# An antibody Fv against a Paenibacillus thioredoxin family protein

This site asks a binder to satisfy polar and hydrophobic groups side by side. On the target, a thioredoxin family protein from Paenibacillus, the amides of Asn23 and Asn24 lead into acidic Asp25 and Glu27. Nearby lie Phe20, Phe67 and a helix carrying Glu70, Lys73, Val76 and Leu80. All structures and outcomes here are computed predictions, and none is measured.

Target: MRLLKFYQENCAPCKSVDTFLKNNDVEFQDIHAFDQAHLSAAYAIGSVPTLILLNDDGNEVGRSIGFKPEEIKALVSQFLI

Starting Fv: VH: QVQLVQSGAEVKKPGASVKVSCKASGYTFKQNVRHWVRQAPGQGLEWIGKINTRTGSTHFNQKFEDRATLTVDRSTSTVYMELSSLRSEDTAVYYCAKIDLFGLAYWGQGTTVTVSS VL: DIQMTQSPSSLSASVGDRVTITCRTSGNIYNDLAWYQQKPGKAPKLLIYNADELEDAVPSRFSGSGSGTDYTLTISSLQPEDFATYYCQHTWSELLTFGGGTKVEIK

Backbone model:
């Protein structure tokens, strides 16, 4: 599985998600939502931050939008097991 | 099962350096970070820092930033913590530890470092 | 950085007593808090993560509660093997921070 984090600059909740993941030693791929607009379109990203969990085939199996600690914990628990 | 095995006890003089190893074995999760924590006699737990074993990236408690060095040997799954310019107050048990999900679930057995003149 | 205050620093209790240990933080840590048990000469053992989630093989007499800045570890009926030092810990700032510890001693 892979964890994607869609972000942009000057985004306080993006920083909160980043800090939470890093402080819990969770690895993820940063995707700049504007600079990589083709990925934002492919995953239908409407706002940042958005976390996308992909299976080994590259298919989305979950997402979390915004800074929602309990939702993020549930999502990353699937990723880490 | 994940195991963290540390090198043996060290006795050092003030001003010396110590290098403690932490070897991981068994099944590992996607959290690729090793933490270091110490405990002076009769005292609480003190976080020293961490290293990402995949990338080599490090972060330190500011108290140790000038004296602590973390390195990794990926071929042996071994992390090294070096503390330089030792003082008597560096006498402690040094632990390596690893997060599983949201807590430090795996701990090494500890390495006693004694600094005495 | 977020400061952590653990209380009490020590307590004396009898087998069968209900024991309560608290951690207070200077800012919201969003339940990203763990509790550890440590016996003399041993490494700490994870008891609880995410404020209230019991680690595998931890007896159900241990429970965690709290939110925001106030968190509690409770031992509902103290057993002889529970005499130890307990630590809280959070990772919300860029630093991994432990509380000062609570020594639980036999009365």
């Amino acid at each position: 599985m892979r964890l994607l984090k869609f972000y942009q600059e000057n985004c306080a909740p993006c920083k909160s998600v980043d800090t939470f993941l890093k402080n819990n030693d969770v690895e993820f791929q940063d995707i700049h939502a504007f600079d990589q607009a083709h990925l934002s379109a492919a995953y239908a990203i409407g706002s940042v931050p958005t976390l996308i969990l992909l299976n080994d085939d590259g298919n989305e199996v979950g997402r979390s939008i915004g800074f929602k600690p309990e939702e993020i914990k549930a999502l990353v628990s699937q990723f880490l097991i | 099962q994940v195991q963290l095995v540390q090198s043996g006890a060290e006795v050092k003089k003030p001003g010396a350096s110590v290098k403690v190893s932490c070897k991981a074995s068994g099944y590992t999760f996607k959290q690729n970070v090793r933490h270091w924590v110490r405990q002076a006699p009769g005292q609480g737990l003190e976080w020293i820092g961490k290293i990402n074993t995949r990338t080599g990236s490090t972060h330190f408690n500011q108290k140790f930033e000038d004296r602590a060095t973390l390195t990794v040997d990926r071929s042996t799954s071994t992390v090294y913590m070096e503390l330089s310019s030792l003082r008597s107050e560096d006498t402690a048990v040094y632990y390596c530890a690893k997060i599983d999900l949201f807590g430090l679930a795996y701990w090494g057995q500890g390495t006693t470092v004694t600094v005495s003149s | 950085d977020i400061q952590m205050t653990q209380s009490p620093s020590s307590l004396s209790a009898s087998v069968g007593d209900r024991v309560t240990i608290t951690c207070r933080t200077s800012g919201n840590i969003y339940n990203d808090l763990a509790w550890y048990q440590q016996k003399p000469g041993k490494a700490p053992k994870l008891l609880i993560y995410n404020a209230d989630e019991l680690e595998d093989a931890v007896p159900s007499r241990f429970s965690g509660s709290g939110s925001g800045t106030d968190y509690t570890l409770t031992i509902s009926s103290l057993q002889p093997e529970d005499f130890a030092t307990y630590y809280c810990q959070h990772t919300w700032s860029e630093l991994l921070t432990f509380g000062g510890g609570t020594k639980v001693e036999i009365k």

Numbering is sequential along each chain, with no antibody scheme applied. Binder residues are marked VH or VL, and unmarked residues are the target's. Each round is compared with the parent, the best design up to that point.

## Asn24 and its hydrophobic flanks

Round 1 makes the replacement VL D32N in CDR-L1, where the aspartate hydrogen-bonds to Asn24. The variant ranks far worse, and its placement on the target is uncertain. An amide can still hydrogen-bond, so the lost charge may matter in this parent.

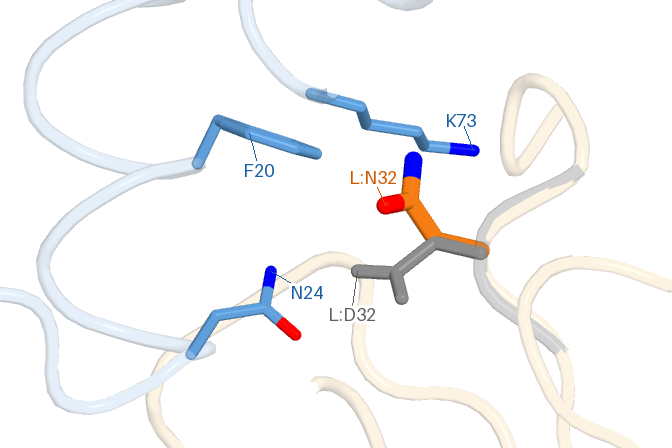
VL D32N overlaid on the parent's pose near Phe20, Asn24 and Lys73, with the old side chain gray, the new one orange and target residues blue. Throughout, dashed lines are the polar contacts of just the one model drawn; some don't hold up in repeat predictions, and the text doesn't count them.

Round 2 tries VL Y30M. This CDR-L1 tyrosine rests against Phe67 and Pro69, and its backbone hydrogen-bonds to Lys73. The variant scores far below the parent, with no reliable binding mode predicted. Flexible methionine probably covers these rings less well than a flat aromatic does.

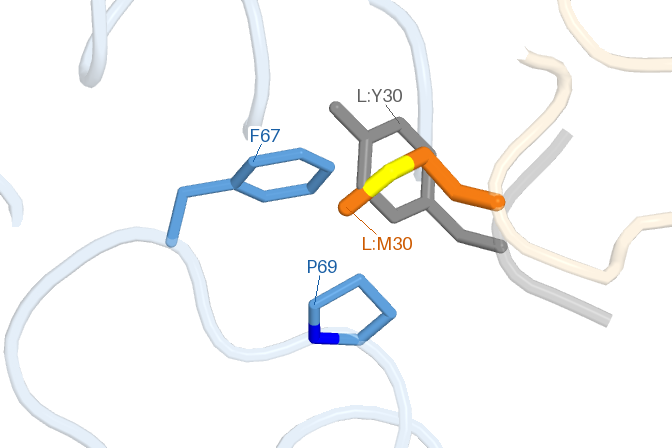
VL Y30M beside Phe67 and Pro69.

Round 3 pairs VH K30D with VH I99Y. The CDR-H1 lysine lies along Phe79 and Leu80, and the CDR-H3 isoleucine touches Asn24. The modelled interface deteriorates sharply and the pose becomes doubtful. A short acid beside hydrophobic residues or a bulky ring near Asn24 could be responsible.

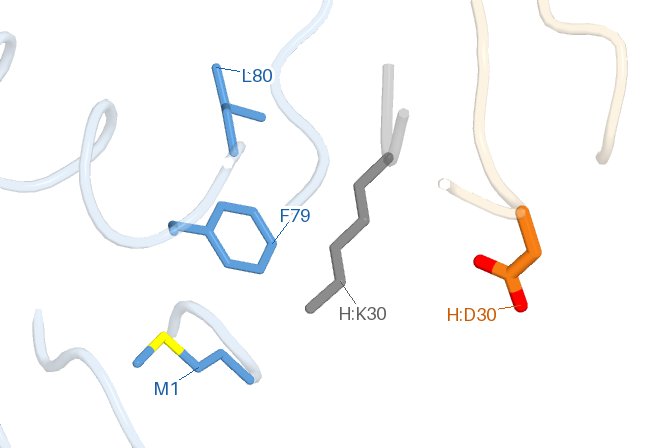
VH K30D overlaid on the parent's pose near Met1, Phe79 and Leu80.

In round 4, VH Q31N shortens a CDR-H1 glutamine that hydrogen-bonds to the Asn24 backbone and contacts Asp25 and Leu80. This is expected to hurt badly. No dependable pose emerges, perhaps because the shorter amide cannot reach that backbone.

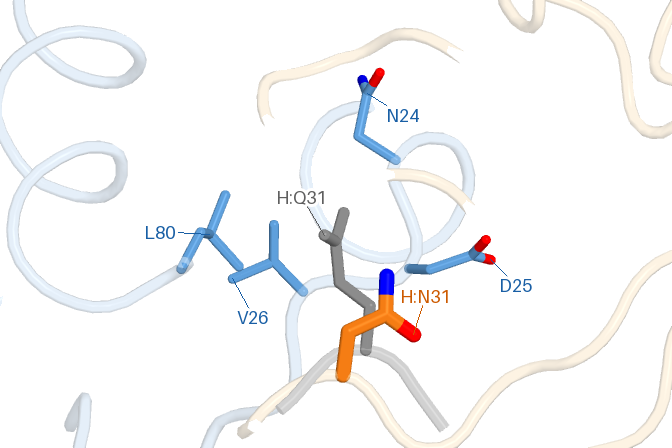
VH Q31N among Asn24, Asp25, Val26 and Leu80.

Round 5 combines VH L101F, at a CDR-H3 leucine touching Ser77 and Leu80, with VL Y30V, at the tyrosine over Phe67 and Pro69. The pair ranks far worse and cannot be placed with confidence. Losing the tyrosine ring would fit round 2, although crowding by the new phenylalanine is also possible.

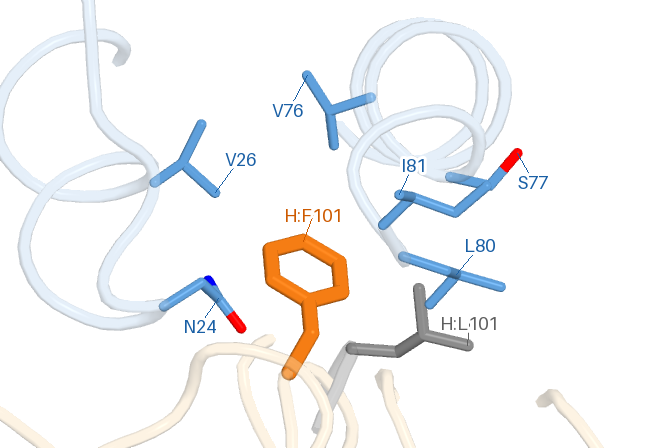
VH L101F with Asn24, Val76, Ser77, Leu80 and neighbouring residues.

Round 6 brings VH F102I and VL E94R. The CDR-H3 phenylalanine nestles among Phe20, Asn24, Lys73 and Val76, while the CDR-L3 glutamate only grazes Asn23. The result scores far below the parent, with an unresolved pose. Isoleucine may underfill the ring's space, but its effect cannot be separated from the charge reversal.

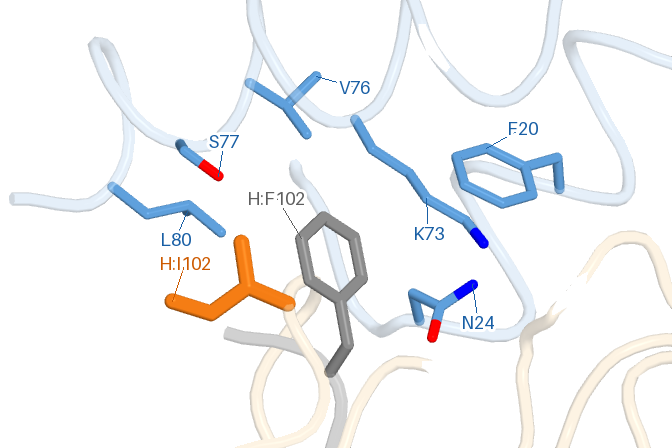
VH F102I overlaid on the parent's pose near Phe20, Asn24, Lys73 and Val76.

## The polar stretch from Asn23 to Glu27

Round 7 joins VH N52G to VL T91S. The CDR-H2 asparagine hydrogen-bonds to Glu27, and the CDR-L3 threonine sits against Asn23 and bonds to it through its own backbone. The modelled interface deteriorates greatly, leaving no trustworthy pose. Both replacements remove atoms from the polar stretch, and either could contribute.

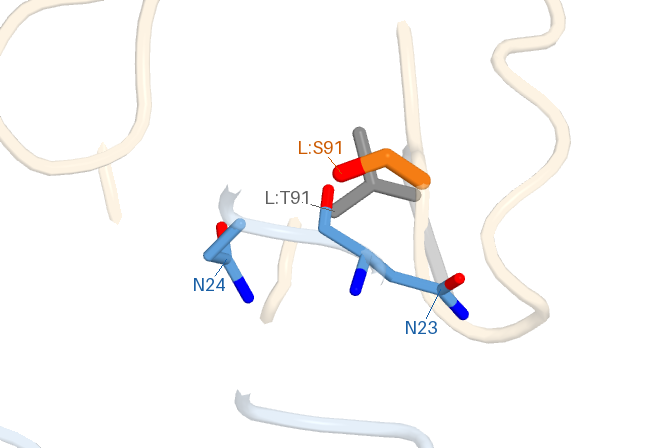
VL T91S overlaid on the parent's pose beside Asn23 and Asn24.

Round 8 puts VH I99N in place of the isoleucine touching Asn24. It ranks far worse, and its contacts cannot be read reliably. A short, neutral amide may give up packing without reaching a useful partner.

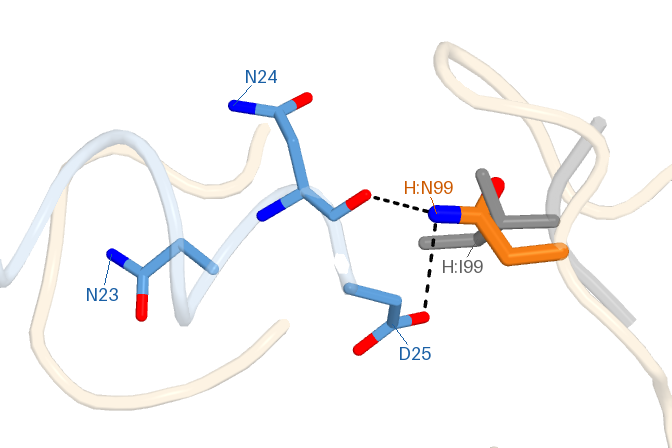
VH I99N facing Asn23, Asn24 and Asp25.

Round 9 tests VH N52G alone, removing the side chain that bonds to Glu27. It scores below the parent, again with an uncertain pose. The lost hydrogen bond or a looser loop could explain this. The drop is smaller than in round 7, suggesting that VL T91S adds a cost there.

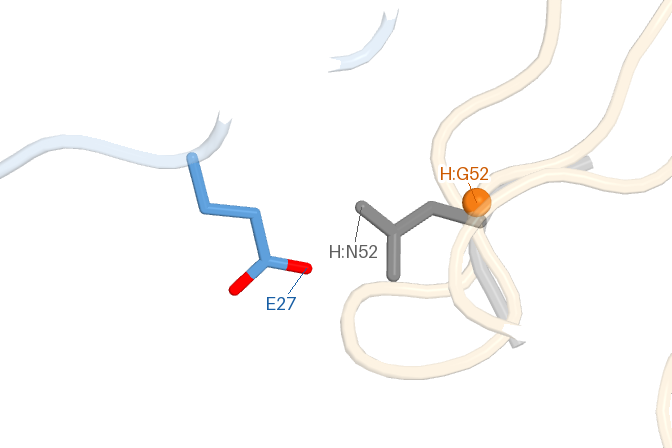
VH N52G overlaid on the parent's pose next to Glu27.

## The Lys73 helix and the acidic loop

Round 10 introduces VL N50Y in CDR-L2, where the asparagine touches only Lys73. The modelled interface improves, and the variant becomes the parent. The tyrosine contacts Phe20, Glu70 and Lys73 and hydrogen-bonds to Glu70. VL Glu53 gains a salt bridge to Lys73, while VL Tyr30 loses its backbone bond to that lysine. A hydroxyl-tipped ring likely suits this patch because it can both cover nonpolar surface and bond to an acid.

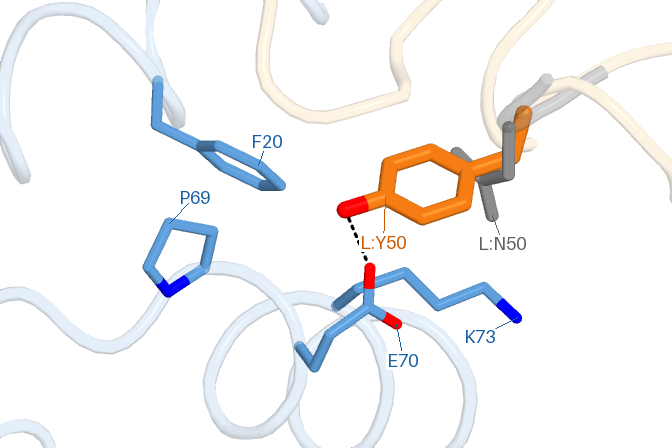
VL N50Y among Phe20, Pro69, Glu70 and Lys73.

Round 11 combines VH R54M, at a CDR-H2 arginine salt-bridged to Glu27, with VL Y50E, at the ring spanning Phe20, Glu70 and Lys73. Together they are expected to hurt severely, and no convincing pose remains. Methionine cannot form the salt bridge and glutamate may repel Glu70, so both are plausible causes.

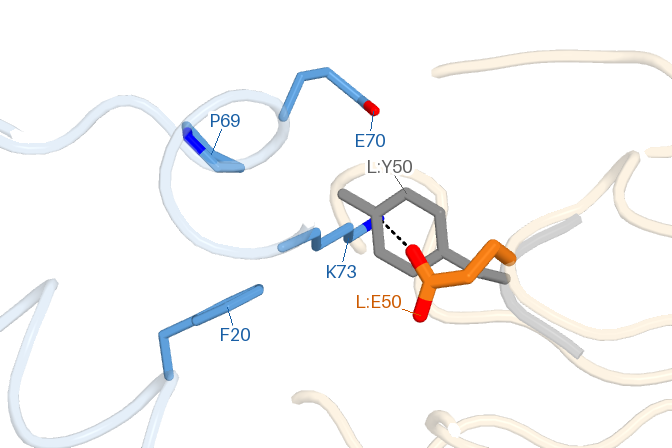
VL Y50E near Phe20, Pro69, Glu70 and Lys73.

Round 12 makes VH I99R at the isoleucine against Asn24. The variant ranks far better and is carried forward. Arginine keeps that contact, extends to a salt bridge with Asp25 and hydrogen-bonds to the Asn23 backbone. VH Asn32 loses its bond to Glu27, and VL Tyr50 its packing against Glu70. Length and positive charge together probably supply what isoleucine, asparagine and tyrosine cannot.

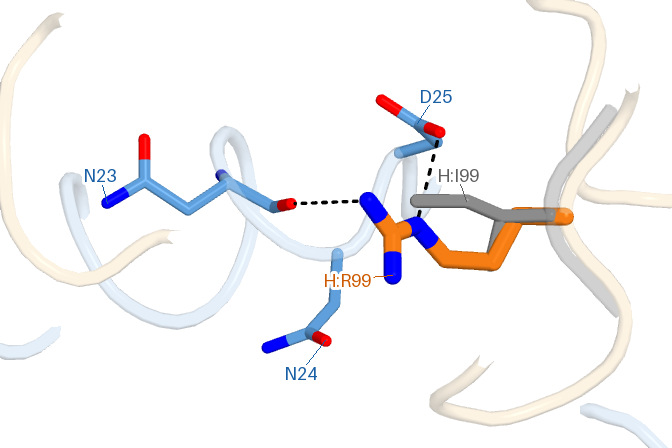
VH I99R facing Asn23, Asn24 and Asp25.

In round 13, VL Y50N reverts the tyrosine, which now lies against Phe20 and Lys73. The variant scores far below the parent. Asparagine touches only Lys73. Hydrogen bonds return from VH Asn32 to Glu27 and from VL Tyr30 to Lys73, but VH Lys30 loses its bonds to the Glu27 and Phe79 backbones and VL Asn31 its bond to Glu70. The ring appears to steady contacts well beyond its own.

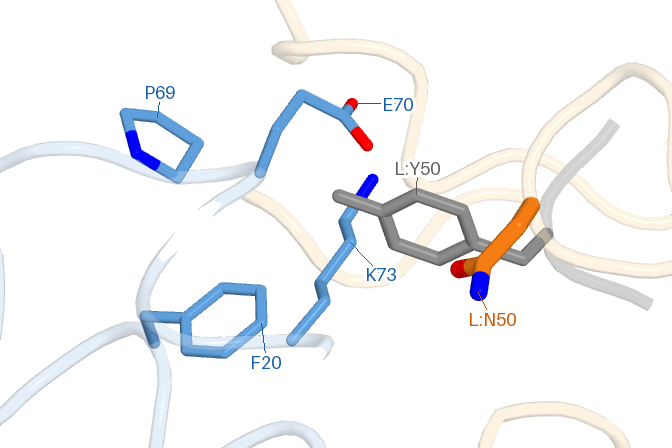
VL Y50N near Phe20, Pro69, Glu70 and Lys73.

## Around Leu80, Asp25 and Phe20

Round 14 pairs VH N32V, at a CDR-H1 asparagine that now only brushes Asp25 and Glu27, with VH L101I, at the leucine against Leu80. The modelled interface deteriorates markedly. Valine hardly meets Glu27, and isoleucine touches Ser77 instead of Leu80. VL Tyr50 regains Glu70 and the VL Glu94 backbone bonds to Asn23, but the bonds from VH Lys30 to Glu27 and from VL Asn31 to Glu70 disappear. Either beta-branched residue might distort its loop.

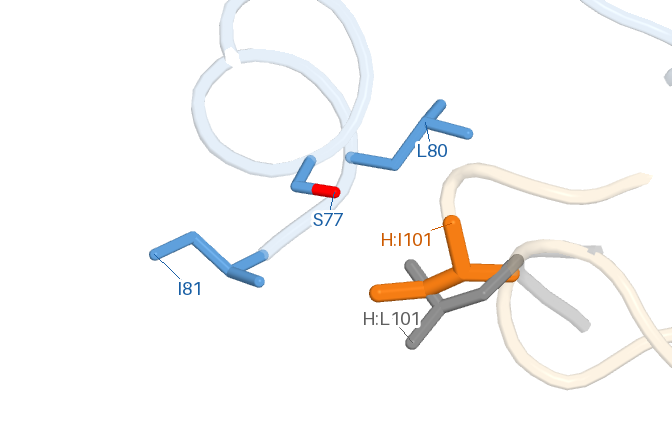
VH L101I beside Ser77, Leu80 and Ile81.

Round 15 tries VH V33T at a CDR-H1 valine touching Asp25. It ranks about level, so the parent stays. Threonine keeps the contact and gains no hydrogen bond, suggesting that shape matters more here than polarity.

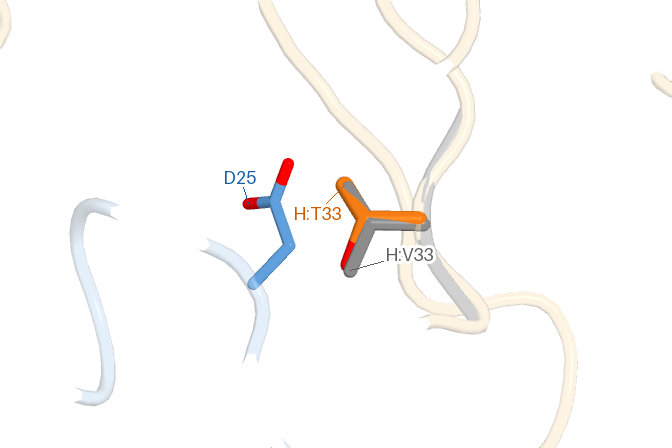
VH V33T next to Asp25.

Round 16 combines VH D100E, at a CDR-H3 aspartate with no persistent target contact, and VL D32N, at the aspartate bonded to Asn24. The pair scores above the parent, and both replacements are kept. VH Glu100 still has no steady partner on the target, and VL Asn32 preserves the Asn24 bond. VL Tyr50 regains its packing against Glu70, and the VL Trp92 backbone bonds to Asn23. VH Arg99 and VL Thr91 lose bonds to the Asn23 backbone, and VL Asn31 loses its bond to Glu70.

These exchanges do not clearly explain the gain, and neither replacement can be credited alone. VL D32N is strongly unfavorable in round 1, so its effect seems to depend on the surrounding residues.

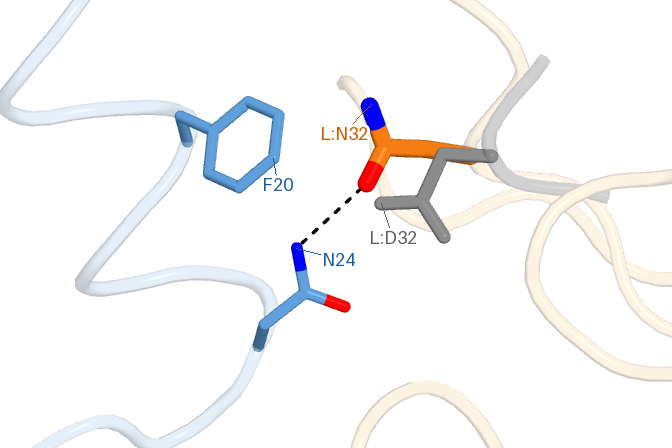
VL D32N beside Phe20 and Asn24.

Round 17 tests VL Y50I at the tyrosine that contacts Phe20, Glu70 and Lys73 and hydrogen-bonds to Glu70. It ranks worse and is not kept. Isoleucine reaches only Lys73, although VL Asn32 now touches Phe20 and VL Glu53 lies against Lys73. Hydrophobicity alone seems insufficient without the ring's reach and hydroxyl.

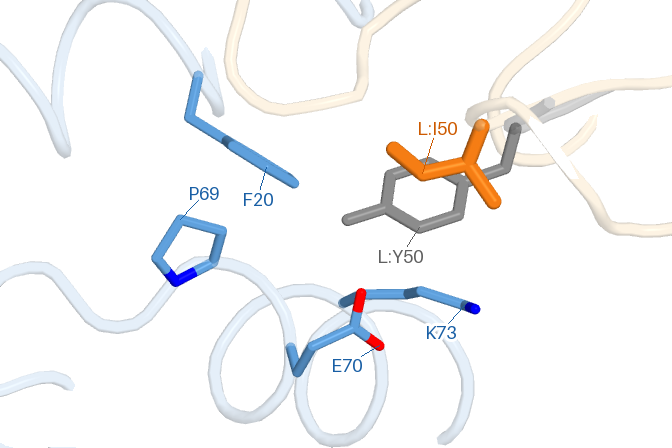
VL Y50I near Phe20, Pro69, Glu70 and Lys73.

## The whole interface

The best design comes from round 16 and carries VH I99R, VH D100E, VL D32N and VL N50Y. It ranks far better than the start, and its interface is predicted with confidence.

Final Fv: VH: QVQLVQSGAEVKKPGASVKVSCKASGYTFKQNVRHWVRQAPGQGLEWIGKINTRTGSTHFNQKFEDRATLTVDRSTSTVYMELSSLRSEDTAVYYCAKRELFGLAYWGQGTTVTVSS VL: DIQMTQSPSSLSASVGDRVTITCRTSGNIYNNLAWYQQKPGKAPKLLIYYADELEDAVPSRFSGSGSGTDYTLTISSLQPEDFATYYCQHTWSELLTFGGGTKVEIK

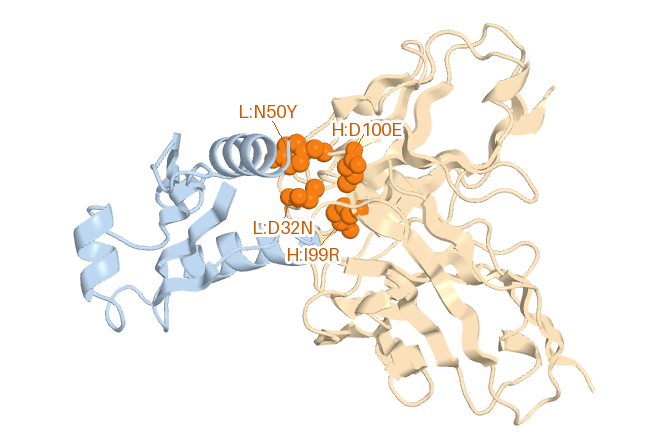
The final complex, with the target pale blue, the binder pale orange and side chains that differ from the start as orange spheres.

The predictions favor positive charges and hydrogen-bond donors facing the acidic loop. VH Arg99, Lys50 and His35 meet Asp25, while VH Arg54 and Asn52 meet Glu27. Asn24 takes hydrogen bonds from the long amide of VH Gln31 and from VL Asn32 and Thr91, and the CDR-L3 backbone holds Asn23.

On the flanks they favor aromatic rings: VL Tyr50 across Phe20, Glu70 and Lys73, VL Tyr30 over Phe67 and Pro69, VL Trp92 against Phe20 and Phe67, and VH Phe102 between Phe20 and Val76. VH Leu101 and Lys30 cover Leu80, though the evidence for these and for VH Phe102 comes from contacts and paired replacements. VH position 33 accepts valine or threonine.

The predictions argue against shortening VH Gln31, removing the VH Asn52 side chain, placing a short neutral amide at VH position 99, or giving up the tyrosine at VL position 30 or 50. Asparagine at VL position 32 is favored only in the company of the other retained replacements.